# An antibody Fv against an FeS cluster biogenesis domain-containing protein

An arginine on one strand of the target lay where the antibody's two chains met, touched by a heavy-chain tyrosine and three light-chain residues. The target was an FeS cluster biogenesis domain-containing protein from Paenibacillus, and the site also included an acidic loop rich in glycine and cysteine. All structures and binding effects described here were predicted, not measured.

Target sequence: MNIQLTPLAKERLNTSLGVRPGYVKLFYDTEGCGCDGITVLLIINEPDSGDIKVEAGLIPLLINPQQEIYYEEFMRLDADPNYPSFKLSSNSMVYSTNVKIRDIR

Starting Fv: VH: EVQLVESGGGLVQPGGSLRLSCAASGFTFSKIFMNWVRQAPGKGLEWVGQIKSKRRGGTTHYAESVKGRFTISRDDSKNSLYLQMNSLKTEDTAVYYCARVDGDTYGGLAYWGQGTTVTVSS VL: DIVMTQTPLSLSVTPGQPASISCKSSQSLKEFDGQWLLNWVLQKPGQSPQRLIYEASSRDSGVPDRFSGSGSGTDFTLKISRVEAEDVGVYYCMQYSDGYTFGQGTKLEIK

Numbering is sequential along each chain, and antibody residues are marked heavy or light. At the start, that arginine, target Arg102, formed a salt bridge with light Glu55, while heavy CDR-H1 and CDR-H2 gathered around target Asp36 in the acidic loop. Each trial made one mutation in the parent, the best design up to that point.

## Heavy CDR-H2 and CDR-H3

Trial 1 made heavy D104F, and predicted affinity fell. The aspartate had only grazed target Ile38 and Asn98, and the variant could not be placed reliably on the target. Such faint contacts did not explain the loss, though a bulky ring may have been hard to accommodate.

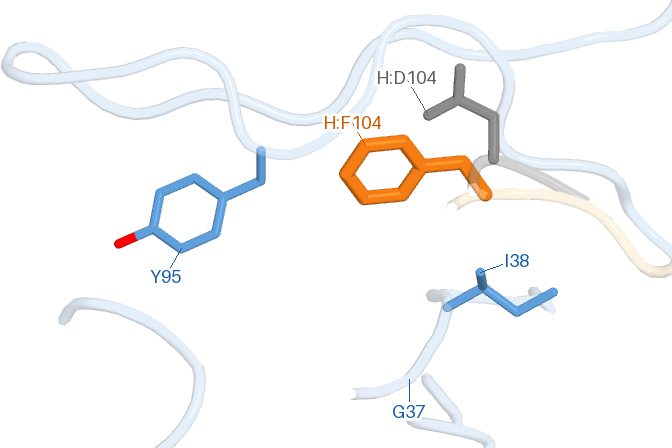
Heavy D104F overlaid on the parent's pose, with the old side chain gray, the new one orange, and target Gly37, Ile38 and Tyr95 blue. Throughout, dashed lines are the polar contacts of just the one model drawn; the text goes by what most predictions agree on, which may be fewer bonds.

In trial 2, heavy R56W weakened the modelled interaction. The arginine had rested against target Thr30 and Asp36 and hydrogen-bonded to the Asp36 backbone. No dependable pose emerged for tryptophan, suggesting that a flexible, positive side chain suited this acidic loop better than a rigid ring.

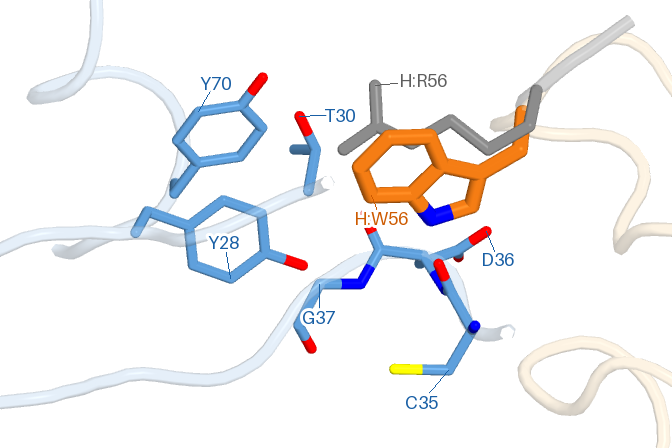
Heavy R56W overlaid on the parent's pose, near target Thr30, Asp36 and Tyr70.

Computed binding went down with heavy Y106F in trial 3. The tyrosine had hydrogen-bonded to target Asp29 while contacting Gly32, Cys33, Ile38, Val40 and Arg102. The variant's placement was uncertain, but because phenylalanine lacks only the hydroxyl, losing that hydrogen bond was the likely cost.

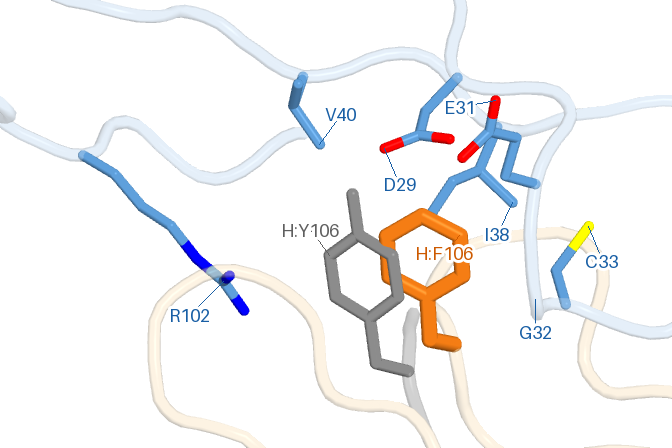
Heavy Y106F among target Asp29, Ile38, Val40 and Arg102.

Trial 4 tried heavy Y106W, and predicted affinity was again lower. The complex could not be modelled with confidence. Tryptophan can donate a hydrogen bond, but its larger ring probably could not reproduce both tyrosine's fit and its reach to target Asp29. The starting design remained the parent.

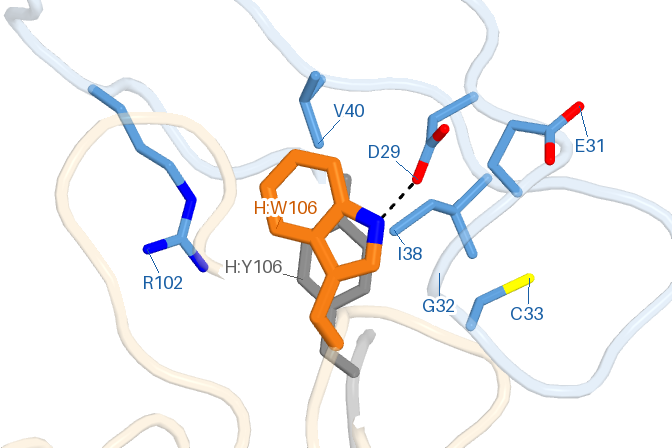
Heavy Y106W beside target Asp29, Cys33, Ile38 and Arg102.

## Light CDR-L1 and the framework

With light F32K in trial 5, predicted affinity rose. The phenylalanine had made a backbone hydrogen bond to target Arg102, whereas lysine formed a salt bridge with target Asp29. Elsewhere, light Asp33 gained a salt bridge to target Arg102, and heavy Asp104 and Thr105 settled against target Asn98 and Lys100, respectively. A positive charge beside the acidic loop plausibly drove the gain, and the mutation was carried forward.

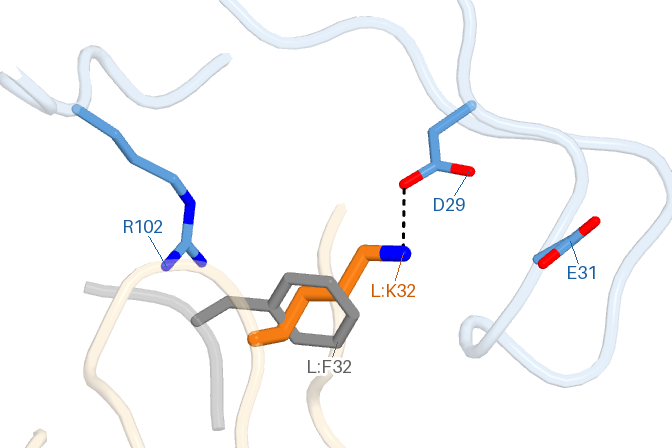
Light F32K with target Asp29, Glu31 and Arg102.

Light R59M, in trial 6, left computed binding about the same. This framework arginine had made a backbone hydrogen bond to target Tyr83, and methionine kept no consistent contact. The arginine apparently contributed little, and the parent was retained.

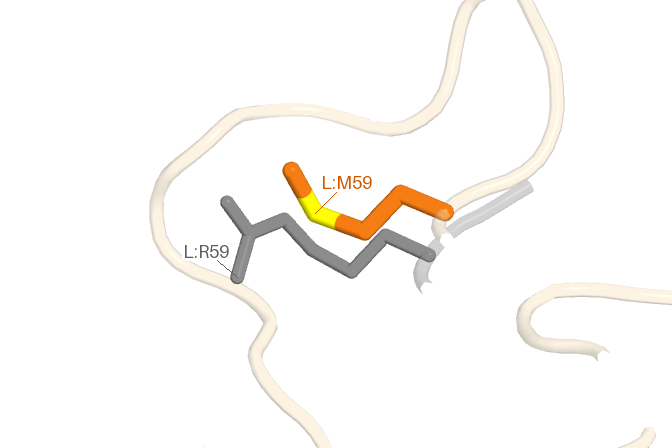
Light R59M, with no target residue near enough to be drawn.

## The heavy chain at the cysteine loop and neighbouring strands

Trial 7 introduced heavy F33I, and the modelled interaction became much weaker. This CDR-H1 phenylalanine had lain against target Gly34 and Cys35, with a backbone-to-backbone hydrogen bond to Gly34. Isoleucine gave no reliable pose. Glycine leaves its backbone exposed, and a flat ring probably covered that surface better than a branched side chain could.

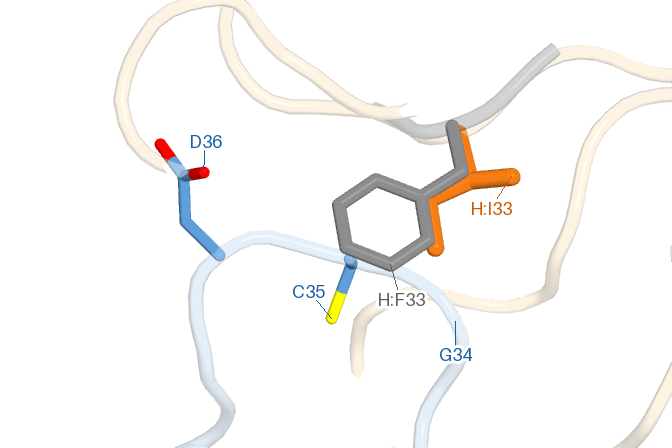
Heavy F33I overlaid on the parent's pose, beside target Gly34, Cys35 and Asp36.

Predicted affinity fell sharply with heavy V101S in trial 8. The valine, at the base of CDR-H3, had touched target Gly34, and the serine variant could not be positioned confidently. A smaller, polar side chain may have removed nonpolar support for the target loop or for CDR-H3 itself.

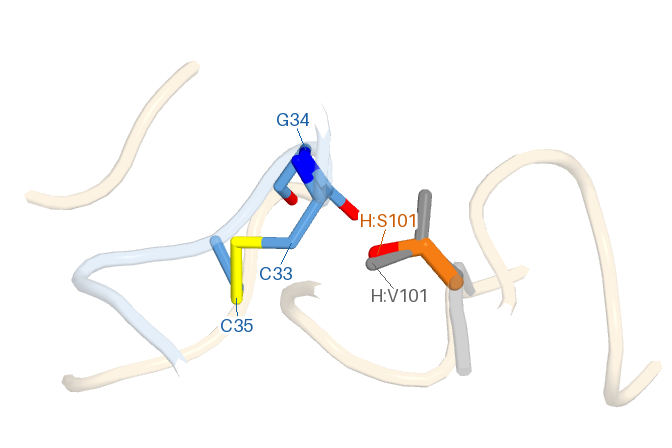
Heavy V101S overlaid on the parent's pose, near target Cys33, Gly34 and Cys35.

In trial 9, heavy F33E sent computed binding far down. No trustworthy pose remained to compare with phenylalanine's contacts at target Gly34 and Cys35. Glutamate removed the ring and brought a negative charge near target Asp36, and either change could have hurt.

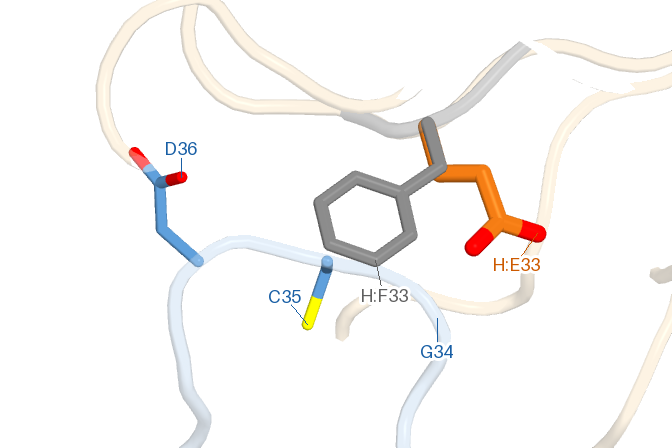
Heavy F33E overlaid on the parent's pose, with target Gly34, Cys35 and Asp36.

Heavy Y106G gave much lower predicted affinity in trial 10. Glycine had no side chain to replace tyrosine's hydrogen bond to target Asp29 or its broad packing, and the binding geometry became uncertain. Added flexibility in CDR-H3 may have compounded the loss.

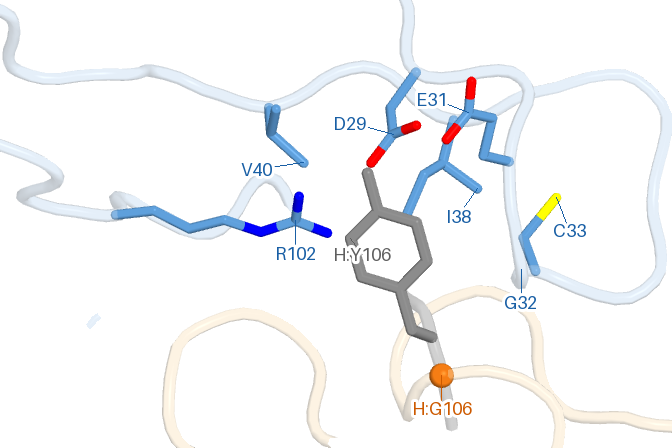
Heavy Y106G among target Asp29, Gly32, Ile38 and Val40.

The modelled interaction also got far weaker in trial 11, with heavy R56P. The variant had no well-defined placement. Proline could not supply arginine's hydrogen bond to the target Asp36 backbone, and it may have distorted CDR-H2. The parent still carried only light F32K.

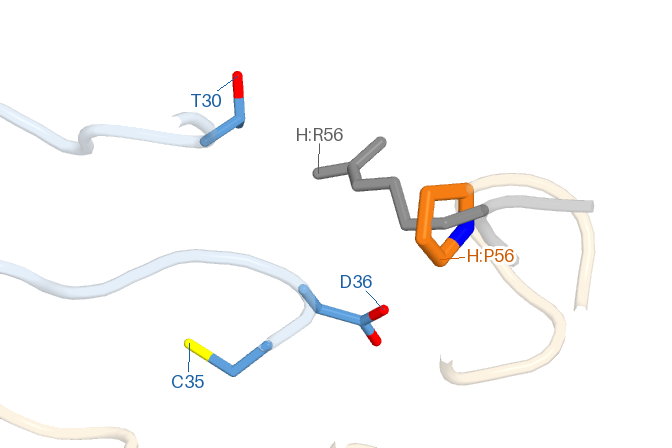
Heavy R56P overlaid on the parent's pose, near target Thr30, Cys35 and Asp36.

Trial 12 made heavy F33W, and computed binding went up. Like phenylalanine, tryptophan covered target Gly34 and Cys35, but it hydrogen-bonded to target Asp36, while the backbone bond to Gly34 disappeared. Heavy Lys31 lost its backbone hydrogen bond to target Asp36, heavy Arg55 lost its contact there, and light Asp33 lost its salt bridge to target Arg102. An aromatic face with an indole NH donor seemed to outweigh these losses. This variant became the parent.

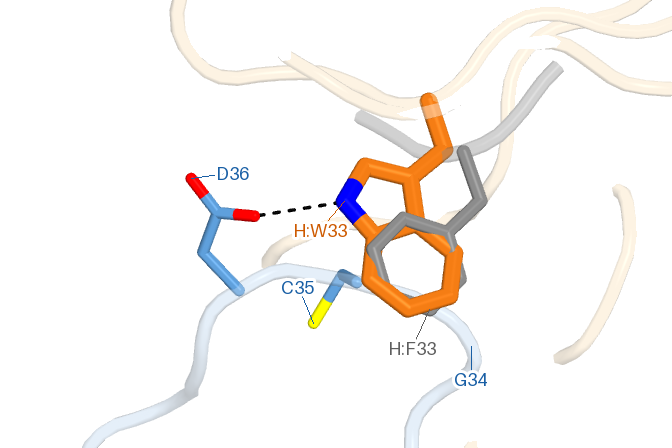
Heavy F33W beside target Gly34, Cys35 and Asp36.

After heavy T105D in trial 13, predicted affinity was far lower. Threonine had sat against target Asn98 and Lys100, while aspartate merely brushed target Ile38. Light Asp33 regained its salt bridge, but heavy Tyr106 lost contact with target Val40, and light Tyr54 and Arg59 lost their hydrogen bonds to target Tyr83. The new charge did not pair with the target lysine and appeared to unsettle both chains, so it was dropped.

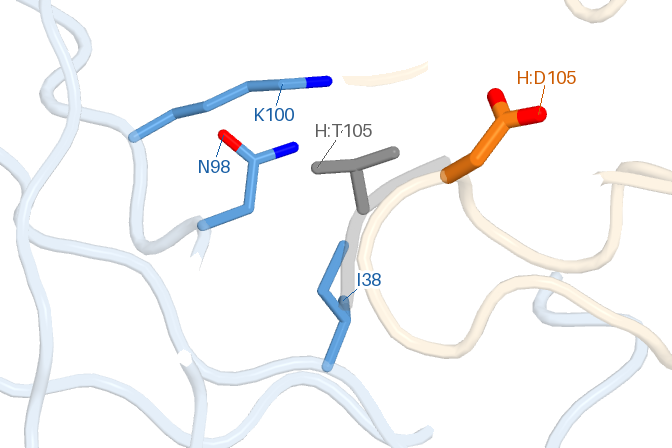
Heavy T105D with target Ile38, Asn98 and Lys100.

Trial 14 tested heavy Y106A, and computed binding went down steeply. No credible pose was obtained. A methyl group presumably could neither reach target Asp29 nor fill tyrosine's space beside target Ile38, Val40 and Arg102, so tyrosine stayed.

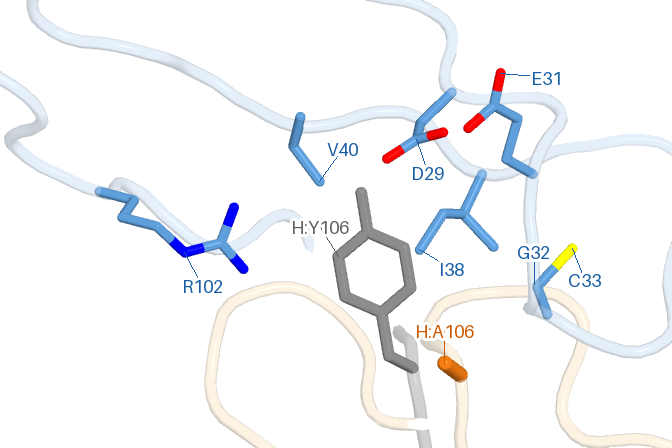
Heavy Y106A among target Asp29, Ile38, Val40 and Arg102.

## The rim of the site

Light D33Y strengthened the modelled interaction in trial 15. Aspartate had contacted target Arg102 and Ile104, with no salt bridge in this parent. Tyrosine kept both contacts and reached target Leu42, while light Tyr54 gained contact with target Lys100. The ring probably suited these aliphatic residues and the arginine's long stem better than a carboxylate did. The mutation joined the parent.

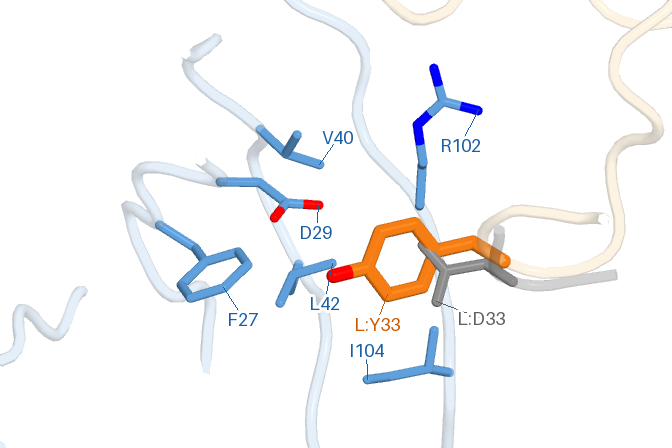
Light D33Y near target Phe27, Leu42, Arg102 and Ile104.

In trial 16, heavy K31H left predicted affinity essentially unchanged. Both side chains only skimmed target Asp36, consistent with a peripheral position. Heavy Asp104 gained a hydrogen bond to target Thr97 without evident benefit, and lysine was kept.

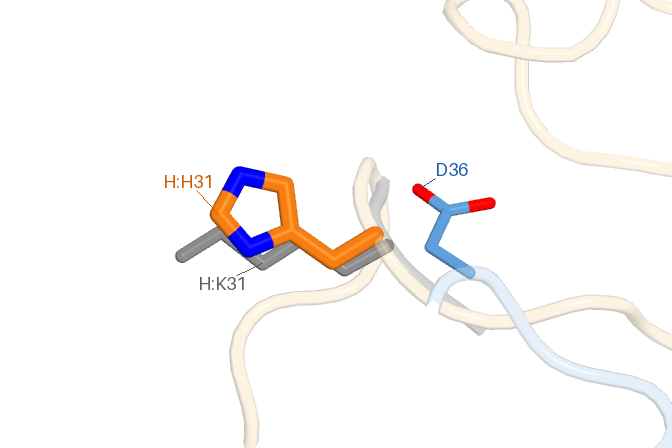
Heavy K31H beside target Asp36.

Computed binding held about level with light Y33F in trial 17. Phenylalanine preserved the contacts with target Leu42, Arg102 and Ile104 and added one with target Phe27. This suggested that the ring mattered here and the hydroxyl was dispensable, unlike at heavy Tyr106. The parent kept its tyrosine.

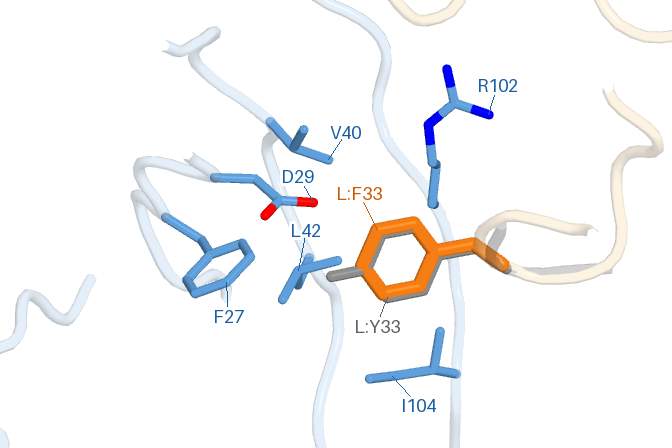
Light Y33F with target Phe27, Leu42, Arg102 and Ile104.

Trial 18 made heavy D104K, and predicted affinity fell greatly. In this parent, aspartate had hydrogen-bonded to target Ser96 and rested against Ser96 and Asn98. Lysine kept the Asn98 contact but bonded to target Thr97 instead. Losing Ser96, or adding positive charge near target Lys100, may have been costly. Together with heavy D104F, the result suggested a preference for a short, acidic side chain, and the mutation was set aside.

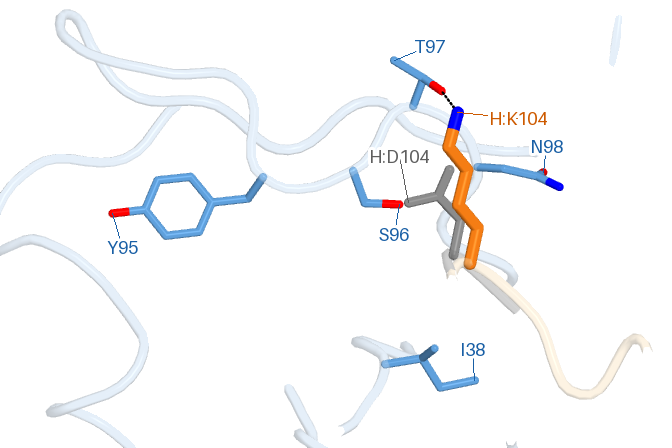
Heavy D104K near target Ser96, Thr97 and Asn98.

## The whole interface

The best design carried light F32K, heavy F33W and light D33Y. Its predicted affinity was far higher than the starting design's, and its interface was modelled with confidence.

Final Fv: VH: EVQLVESGGGLVQPGGSLRLSCAASGFTFSKIWMNWVRQAPGKGLEWVGQIKSKRRGGTTHYAESVKGRFTISRDDSKNSLYLQMNSLKTEDTAVYYCARVDGDTYGGLAYWGQGTTVTVSS VL: DIVMTQTPLSLSVTPGQPASISCKSSQSLKEKYGQWLLNWVLQKPGQSPQRLIYEASSRDSGVPDRFSGSGSGTDFTLKISRVEAEDVGVYYCMQYSDGYTFGQGTKLEIK

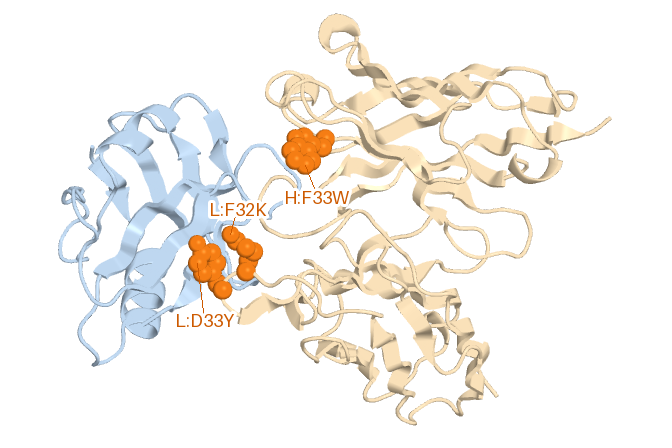
The final complex, with the target pale blue, the binder pale orange, and side chains that differ from the start as orange spheres.

The predictions favored a binder that held the target's acidic loop with aromatic faces and hydrogen-bond donors. Heavy Tyr106 appeared to need both its ring and its hydroxyl to span the site and reach target Asp29, which light Lys32 also engaged with a positive charge. Heavy position 33 did best with tryptophan over target Gly34 and Cys35, alongside nonpolar heavy Val101. Heavy Arg56 and the untested heavy Ser53 supplied further hydrogen bonds to target Asp36.

Along the strands, the predictions favored tyrosine or phenylalanine at light position 33, against target Leu42, Arg102 and Ile104, with the compact polar side chains of heavy Asp104 and Thr105 retained. Light Glu55, also untested, kept its salt bridge to target Arg102. Heavy position 31 and light position 59 each tolerated the one replacement tried. The changes to avoid, as modelled, were replacing heavy Tyr106, removing the ring at heavy 33, putting serine at heavy 101, putting tryptophan or proline at heavy 56, placing a bulky or positive residue at heavy 104, and adding a negative charge at heavy 105.